# Designing a nanobody against a Gelidibacter BlaI/MecI/CopY regulator

The target was a BlaI/MecI/CopY family transcriptional regulator from Gelidibacter. The binding site spanned strands, neighbouring loops, part of a helix and the N-terminus.

Target sequence: MEKLTNKEEEIMHIIWKLEKAFVKDVMAEITDDQPHYNTLSTIIRNLEEKGYVSYQAYGKTHQYFPIVSKEAYKKRFMSTAIENYFNNSYKNVVSFFAKEEKISIDELKEIIALIETKNAVGKDSKKSETH

Starting nanobody (VHH) sequence: QVQLVESGGGLVQAGGSLRLSCAASGSISDMIRVGWYRQAPGKQRELVAVILDDGKTYYADSVEGRSTISSDNAKNTVYLQLSSLKPEDTAVYYCNALRGVSPWSTEKSDYWGQGTQVTVSS

Structures and effects on binding were all computed, not measured. Residue numbers run sequentially along each chain and follow no antibody scheme.

In the starting model, binder Arg33 and Leu52 lay against target Ile67, binder Ile32 met target Met1, Val68 and Ala72, and binder Leu47 and Tyr58 shared target Phe65. Polar contacts included a salt bridge from binder Lys56 to target Glu19. Each step mutated the parent sequence, meaning the best design so far, and was compared with it.

## 1. Leu52→Met

Leu52→Met in CDR2 was predicted to be tolerated. Methionine kept leucine's contact with target Ile67 and also reached Val68. Binder Asp61 gained hydrogen bonds to target Gln56 and Tyr58, while binder Tyr59 and Glu64 lost theirs to Gln56. A flexible hydrophobic chain of similar size seemed an even trade, and the parent sequence stayed unchanged.

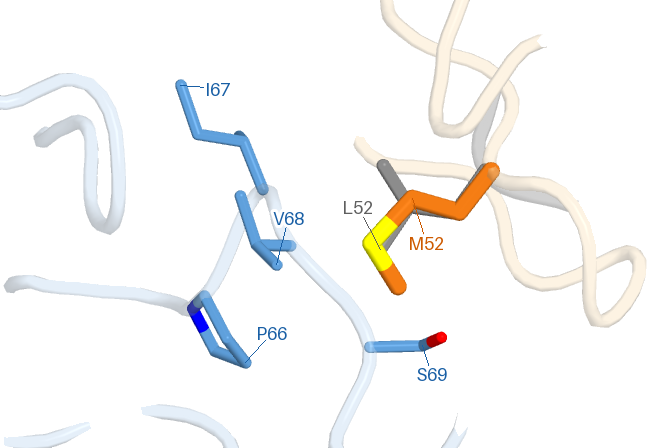
Leu52→Met, with the old side chain in gray, the new one in orange and target Pro66 to Ser69 in blue. Dashes in these pictures mark polar contacts in a single prediction; the text follows the consensus of the predictions, so the two can differ.

## 2. Leu52→Trp

With Leu52→Trp, computed binding went down sharply. Leucine had rested on target Ile67, but the variant could not be placed reliably on the target. The rigid indole was probably too large for the space.

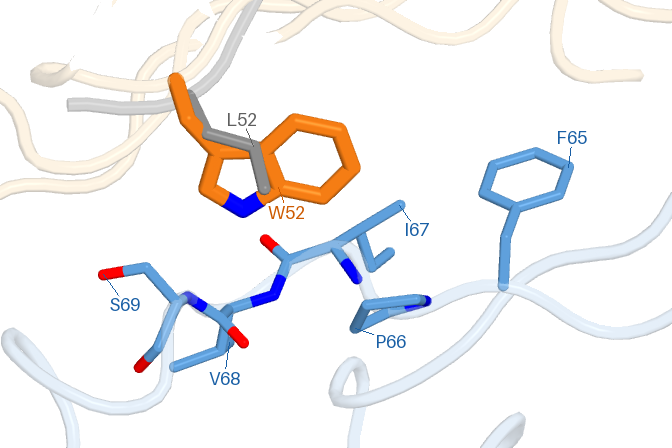
Leu52→Trp laid onto the parent's pose, beside target Phe65 to Ser69.

## 3. Arg33→Lys

The CDR1 mutation Arg33→Lys was predicted to be damaging. Arginine had hydrogen-bonded to the backbone of target Gly51 and Ile67 and packed against Ile67, whereas lysine only grazed Ile67. Contacts around target Gln56 also rearranged, and binder Tyr58 left target Lys20. Since the charge was preserved, the site probably depended on the guanidinium group, whose spread of donors can bridge separate backbone carbonyls.

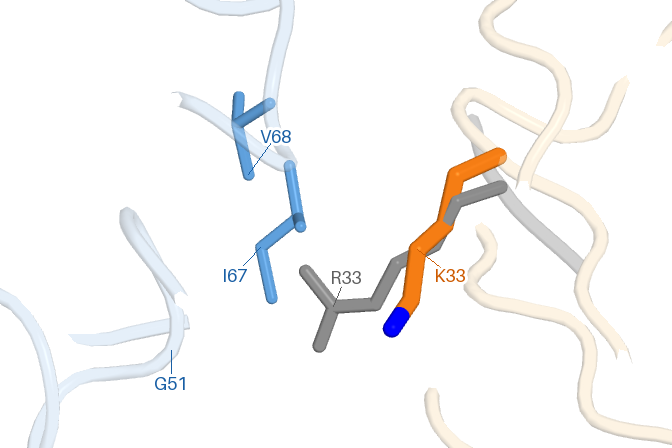
Arg33→Lys with target Gly51, Ile67 and Val68.

## 4. Leu52→Phe

Computed binding fell steeply with Leu52→Phe. No dependable model of the complex emerged to show what became of the contact with target Ile67. Together with tryptophan, this suggested that hydrophobicity was not enough and that aromatic rings fitted poorly.

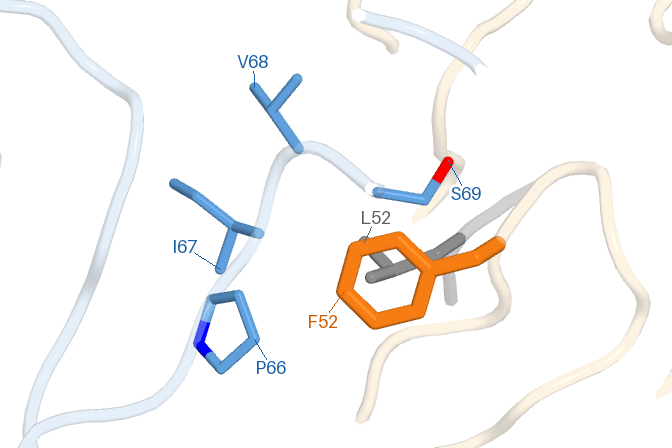
Leu52→Phe beside target Pro66 to Ser69.

## 5. Leu52→Thr

Leu52→Thr lowered computed binding. Threonine still touched target Ile67, but the nanobody shifted. Binder Tyr58 lost its packing against target Lys20 and Pro66, while binder Trp104 reached target Lys3 and binder Ser109 bonded to the backbone of target Met1. The shorter, more polar side chain may have kept its own contact at its neighbours' expense.

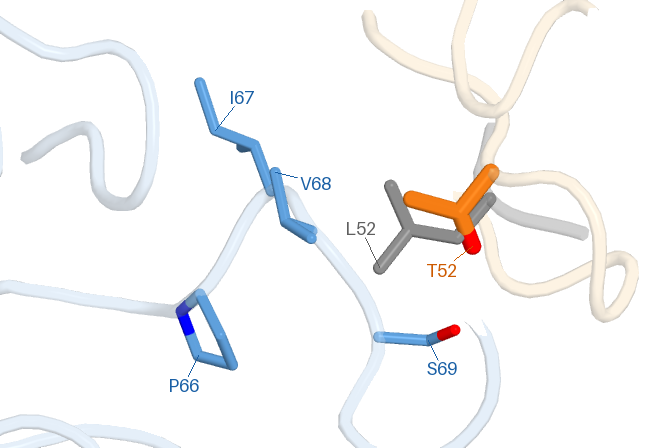
Leu52→Thr next to target Pro66 to Ser69.

## 6. Leu52→Ala

Leu52→Ala was predicted to be severely damaging. The variant had no trustworthy bound arrangement, and a methyl group was presumably too short to cover target Ile67 as leucine had. Position 52 thus appeared to need a medium-sized hydrophobic chain, with penalties for both smaller and bulkier residues.

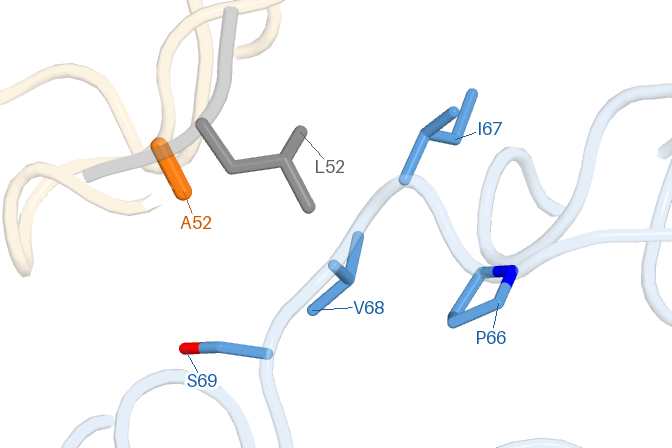
Leu52→Ala alongside target Pro66 to Ser69.

## 7. Tyr59→Trp

Computed binding went up with Tyr59→Trp in CDR2, and the variant became the parent sequence. Both residues made the same backbone hydrogen bond to target Gln56, so the contacts did not explain the gain.

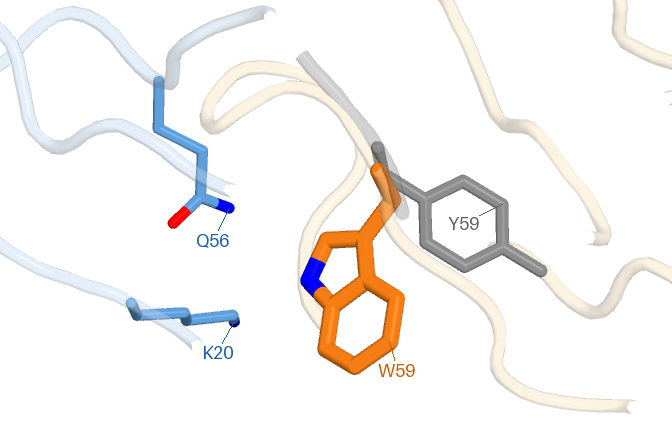
Tyr59→Trp with target Lys20 and Gln56.

## 8. Ser109→Asp

The CDR3 mutation Ser109→Asp was predicted to be advantageous and was carried forward. Serine had made no lasting contact with the target, whereas aspartate hydrogen-bonded to the backbone of target Met1. A carboxylate is a strong acceptor, and it may also have suited the positive charge expected at a free N-terminus.

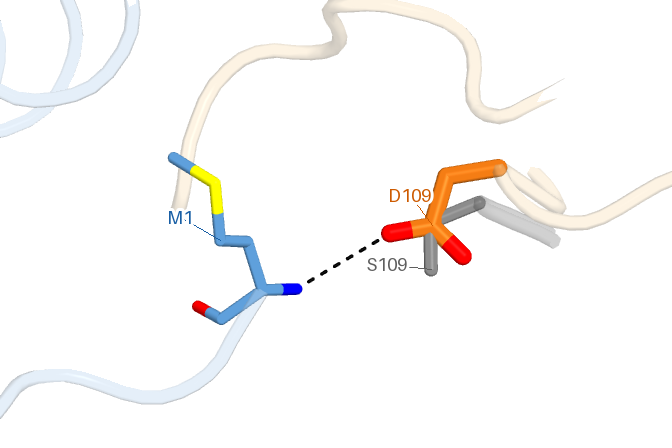
Ser109→Asp with target Met1.

## 9. Arg99→Val/Val101→Ile/Trp104→Pro/Glu107→Asp

Arg99→Val/Val101→Ile/Trp104→Pro/Glu107→Asp raised computed binding, and all four CDR3 mutations entered the parent sequence. Binder Val99 brushed target Arg76, where the arginine it replaced had lacked a stable partner. Binder Val101 had made a backbone hydrogen bond to target Arg76; Ile101 made one to target Ser79 instead and packed against Lys75. Proline at binder position 104 gave up the contact that tryptophan had made with target Glu83 in the parent, and neither residue at 107 engaged the target steadily.

Binder Asp109 also gained a salt bridge to target Arg76. Removing a positive charge and reshaping the loop may have helped CDR3 settle against this basic stretch of helix, but no single mutation could be credited.

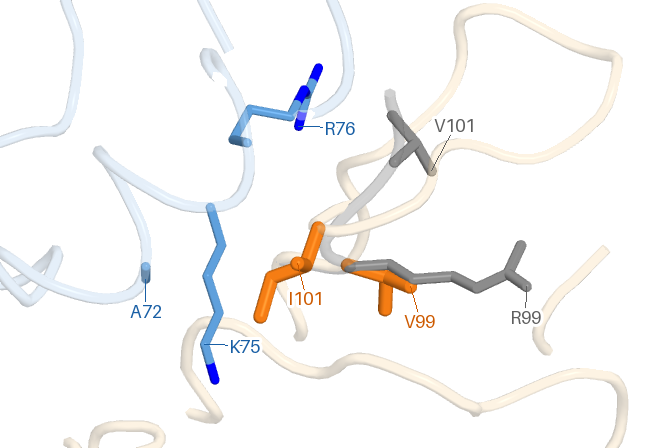
Val101→Ile and Arg99→Val, with the old binder laid onto the new pose, near target Ala72, Lys75 and Arg76.

## 10. Ile32→Arg/Arg33→Ile/Leu52→Ile/Leu98→Lys

Ile32→Arg/Arg33→Ile/Leu52→Ile/Leu98→Lys sent computed binding far down. No reliable complex was obtained. In the parent, binder Ile32 had packed against target Met1, Val68 and Ala72, binder Leu98 had lightly touched the first two, and binder Arg33 and Leu52 had held target Ile67. Placing charges at a hydrophobic patch and removing Arg33's hydrogen bonds were both plausible causes, though their effects could not be separated.

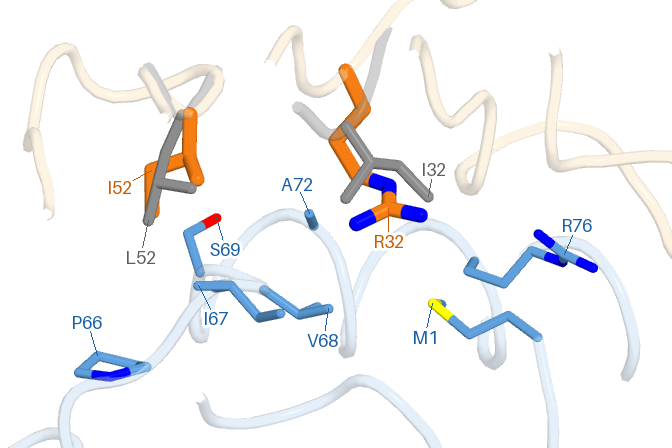
Ile32→Arg and Leu52→Ile laid onto the parent's pose, with target Met1, Pro66 to Ser69, Ala72 and Arg76.

## 11. Thr106→Ser

Thr106→Ser left computed binding about level and was not kept. Neither residue made a persistent target contact, although binder Ile101 gained packing against target Ala72. Threonine's extra methyl group seemed to matter little at this CDR3 position.

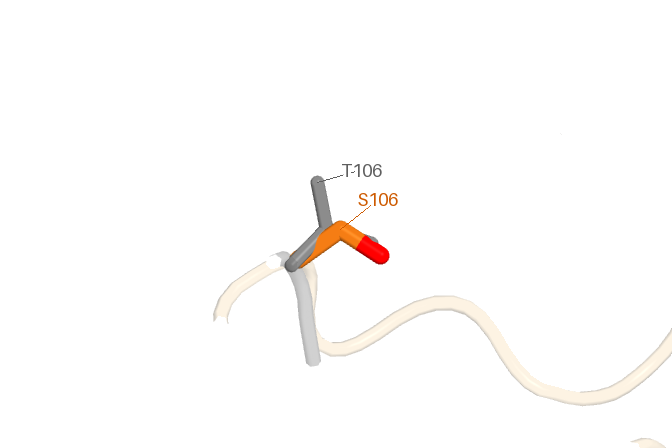
Thr106→Ser, with no target residue near enough to be drawn.

## 12. Tyr58→Arg/Gly100→Ser/Ile101→Val/Asp109→Ser

The combination Tyr58→Arg/Gly100→Ser/Ile101→Val/Asp109→Ser was predicted to be damaging. Binder Tyr58 had lain against target Lys20, Phe65 and Pro66; arginine packed against Phe65 and Ile67 and hydrogen-bonded to the Pro66 backbone.

In CDR3, Ser100 lost glycine's backbone hydrogen bond to target Arg76, and Val101 lost isoleucine's contacts with target Lys75 and Ser79. Binder Ser109 kept the bond to target Met1 but lacked the salt bridge to Arg76. A looser hold on the helix may have explained the decline, though a cost from position 58 could not be excluded.

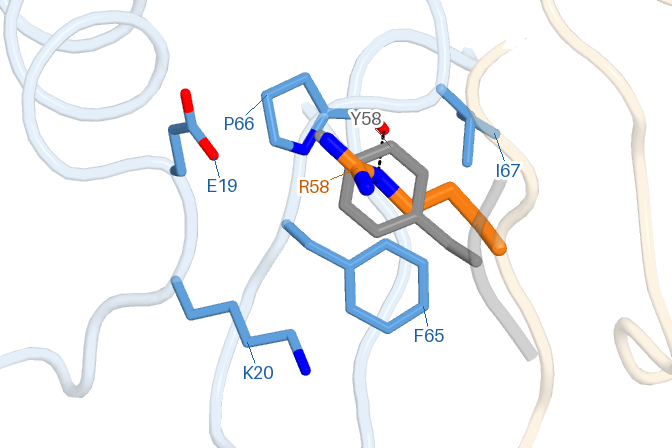
Tyr58→Arg with target Glu19, Lys20 and Phe65 to Ile67.

## 13. Gly100→Ser

On its own, Gly100→Ser was predicted to be tolerated, and the parent sequence kept glycine. The backbone hydrogen bond to target Arg76 disappeared, as did binder Ile101's packing against target Lys75, while binder Pro103 gained contact with target Ser79. Those lost contacts therefore seemed replaceable, and this mutation alone was unlikely to account for step 12.

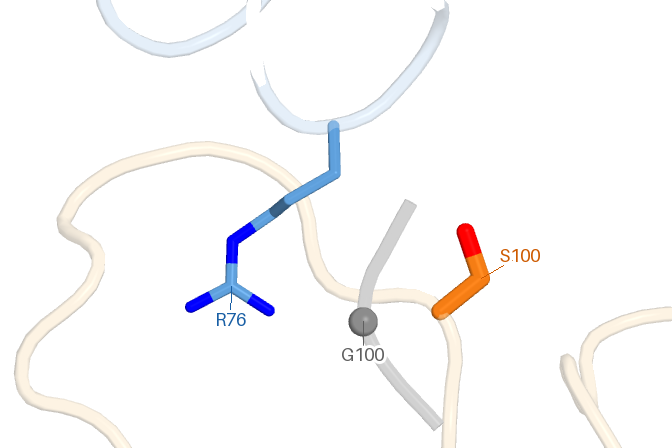
Gly100→Ser beside target Arg76.

## 14. Gly100→Lys

Computed binding went down with Gly100→Lys. In place of glycine's backbone bond to target Arg76, lysine brought a positive charge close to target Lys75. Binder Ile32 also lost contact with target Met1, and binder Ile101 with target Lys75. Because serine had been tolerated without that backbone bond, charge repulsion or added bulk was the likelier cause.

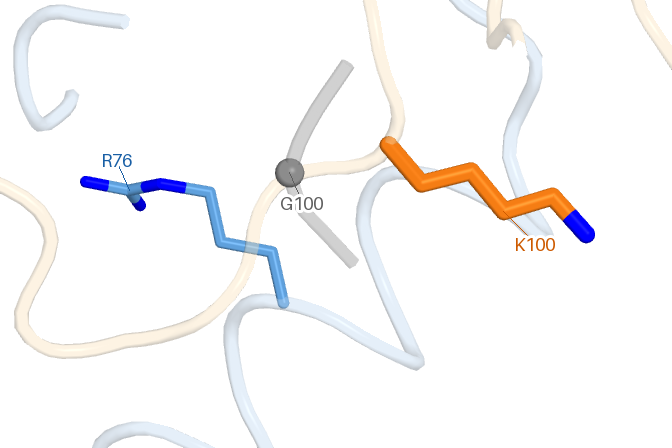
Gly100→Lys beside target Arg76.

## 15. Leu98→Glu

Leu98→Glu in CDR3 was predicted to be highly damaging. Leucine had only skimmed target Met1 and Val68, yet the variant yielded no credible pose. Such light contacts did not explain so large a loss. A carboxylate may have been costly to bury beside these hydrophobic residues, or leucine may have supported the loop's shape.

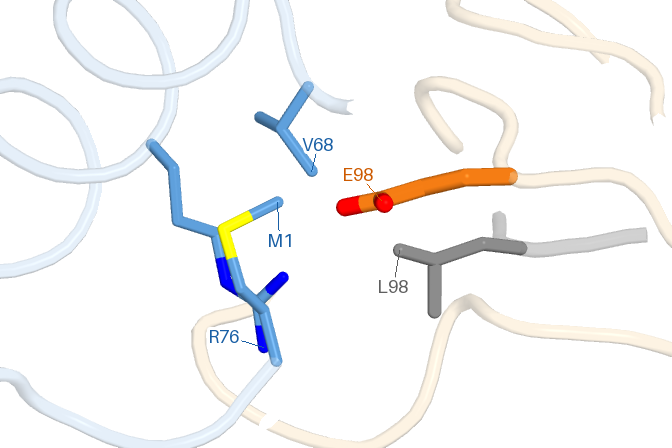
Leu98→Glu with target Met1, Val68 and Arg76.

## 16. Arg33→Leu/Val50→Arg/Tyr58→Val/Trp59→Tyr

With Arg33→Leu/Val50→Arg/Tyr58→Val/Trp59→Tyr, computed binding dropped greatly. The complex could not be modelled with confidence. Leucine could not supply binder Arg33's hydrogen bonds to target Gly51 and Ile67, and arginine put a long, charged chain where binder Val50 had just reached Ile67. Valine offered less surface than binder Tyr58 had presented to target Lys20, Phe65 and Pro66, and the mutation at 59 reversed step 7. Any of these could have contributed.

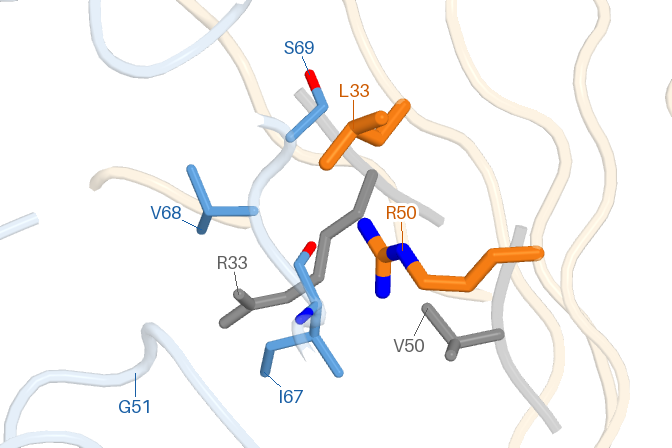
Arg33→Leu and Val50→Arg laid onto the parent's pose, with target Gly51 and Ile67 to Ser69.

## The final design

The best design was the one from step 9, carrying Tyr59→Trp/Arg99→Val/Val101→Ile/Trp104→Pro/Glu107→Asp/Ser109→Asp. Its computed binding was far above that of the starting nanobody, and its interface was predicted with moderate confidence.

Final sequence: QVQLVESGGGLVQAGGSLRLSCAASGSISDMIRVGWYRQAPGKQRELVAVILDDGKTYWADSVEGRSTISSDNAKNTVYLQLSSLKPEDTAVYYCNALVGISPPSTDKDDYWGQGTQVTVSS

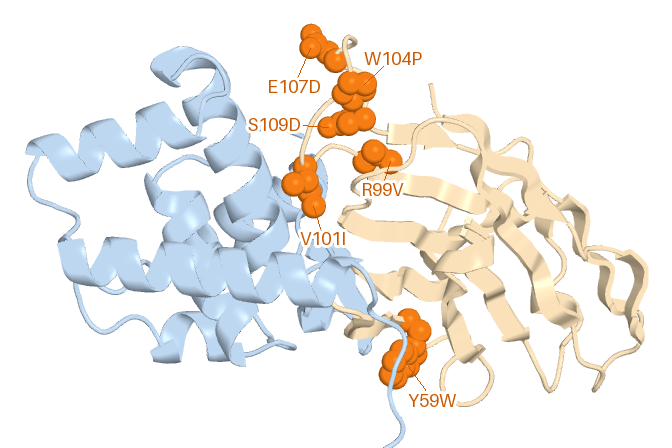
The whole final complex, with the target in pale blue, the binder in pale orange and side chains that differ from the start as orange spheres.

## What this target wanted from a binder

The predictions favored a closely fitted core around target Ile67. Binder position 33 did best with arginine bonded to the target backbone, and position 52 with a medium-sized hydrophobic chain, leucine or methionine. Binder Ile32 and Leu98 faced the nonpolar patch at target Met1 and Val68, while binder Leu47 and Tyr58 covered target Phe65; of these four, only Leu98 was mutated alone. Binder Asp53, Lys56 and Glu64 supplied polar links to target Ser69, Glu19 and Gln56 respectively, but were never varied.

Around that core, the predictions favored tryptophan at binder position 59, for unclear reasons, and aspartate at 109, within reach of target Met1 and Arg76. Binder Val99, Ile101, Pro104 and Asp107 were favored as a set. Position 100 accepted glycine or serine, and 106 accepted threonine or serine.

The predictions argued against aromatic or small residues at binder position 52, replacing Arg33 even with lysine, glutamate at 98, and a long, positively charged side chain at 100, close to target Lys75.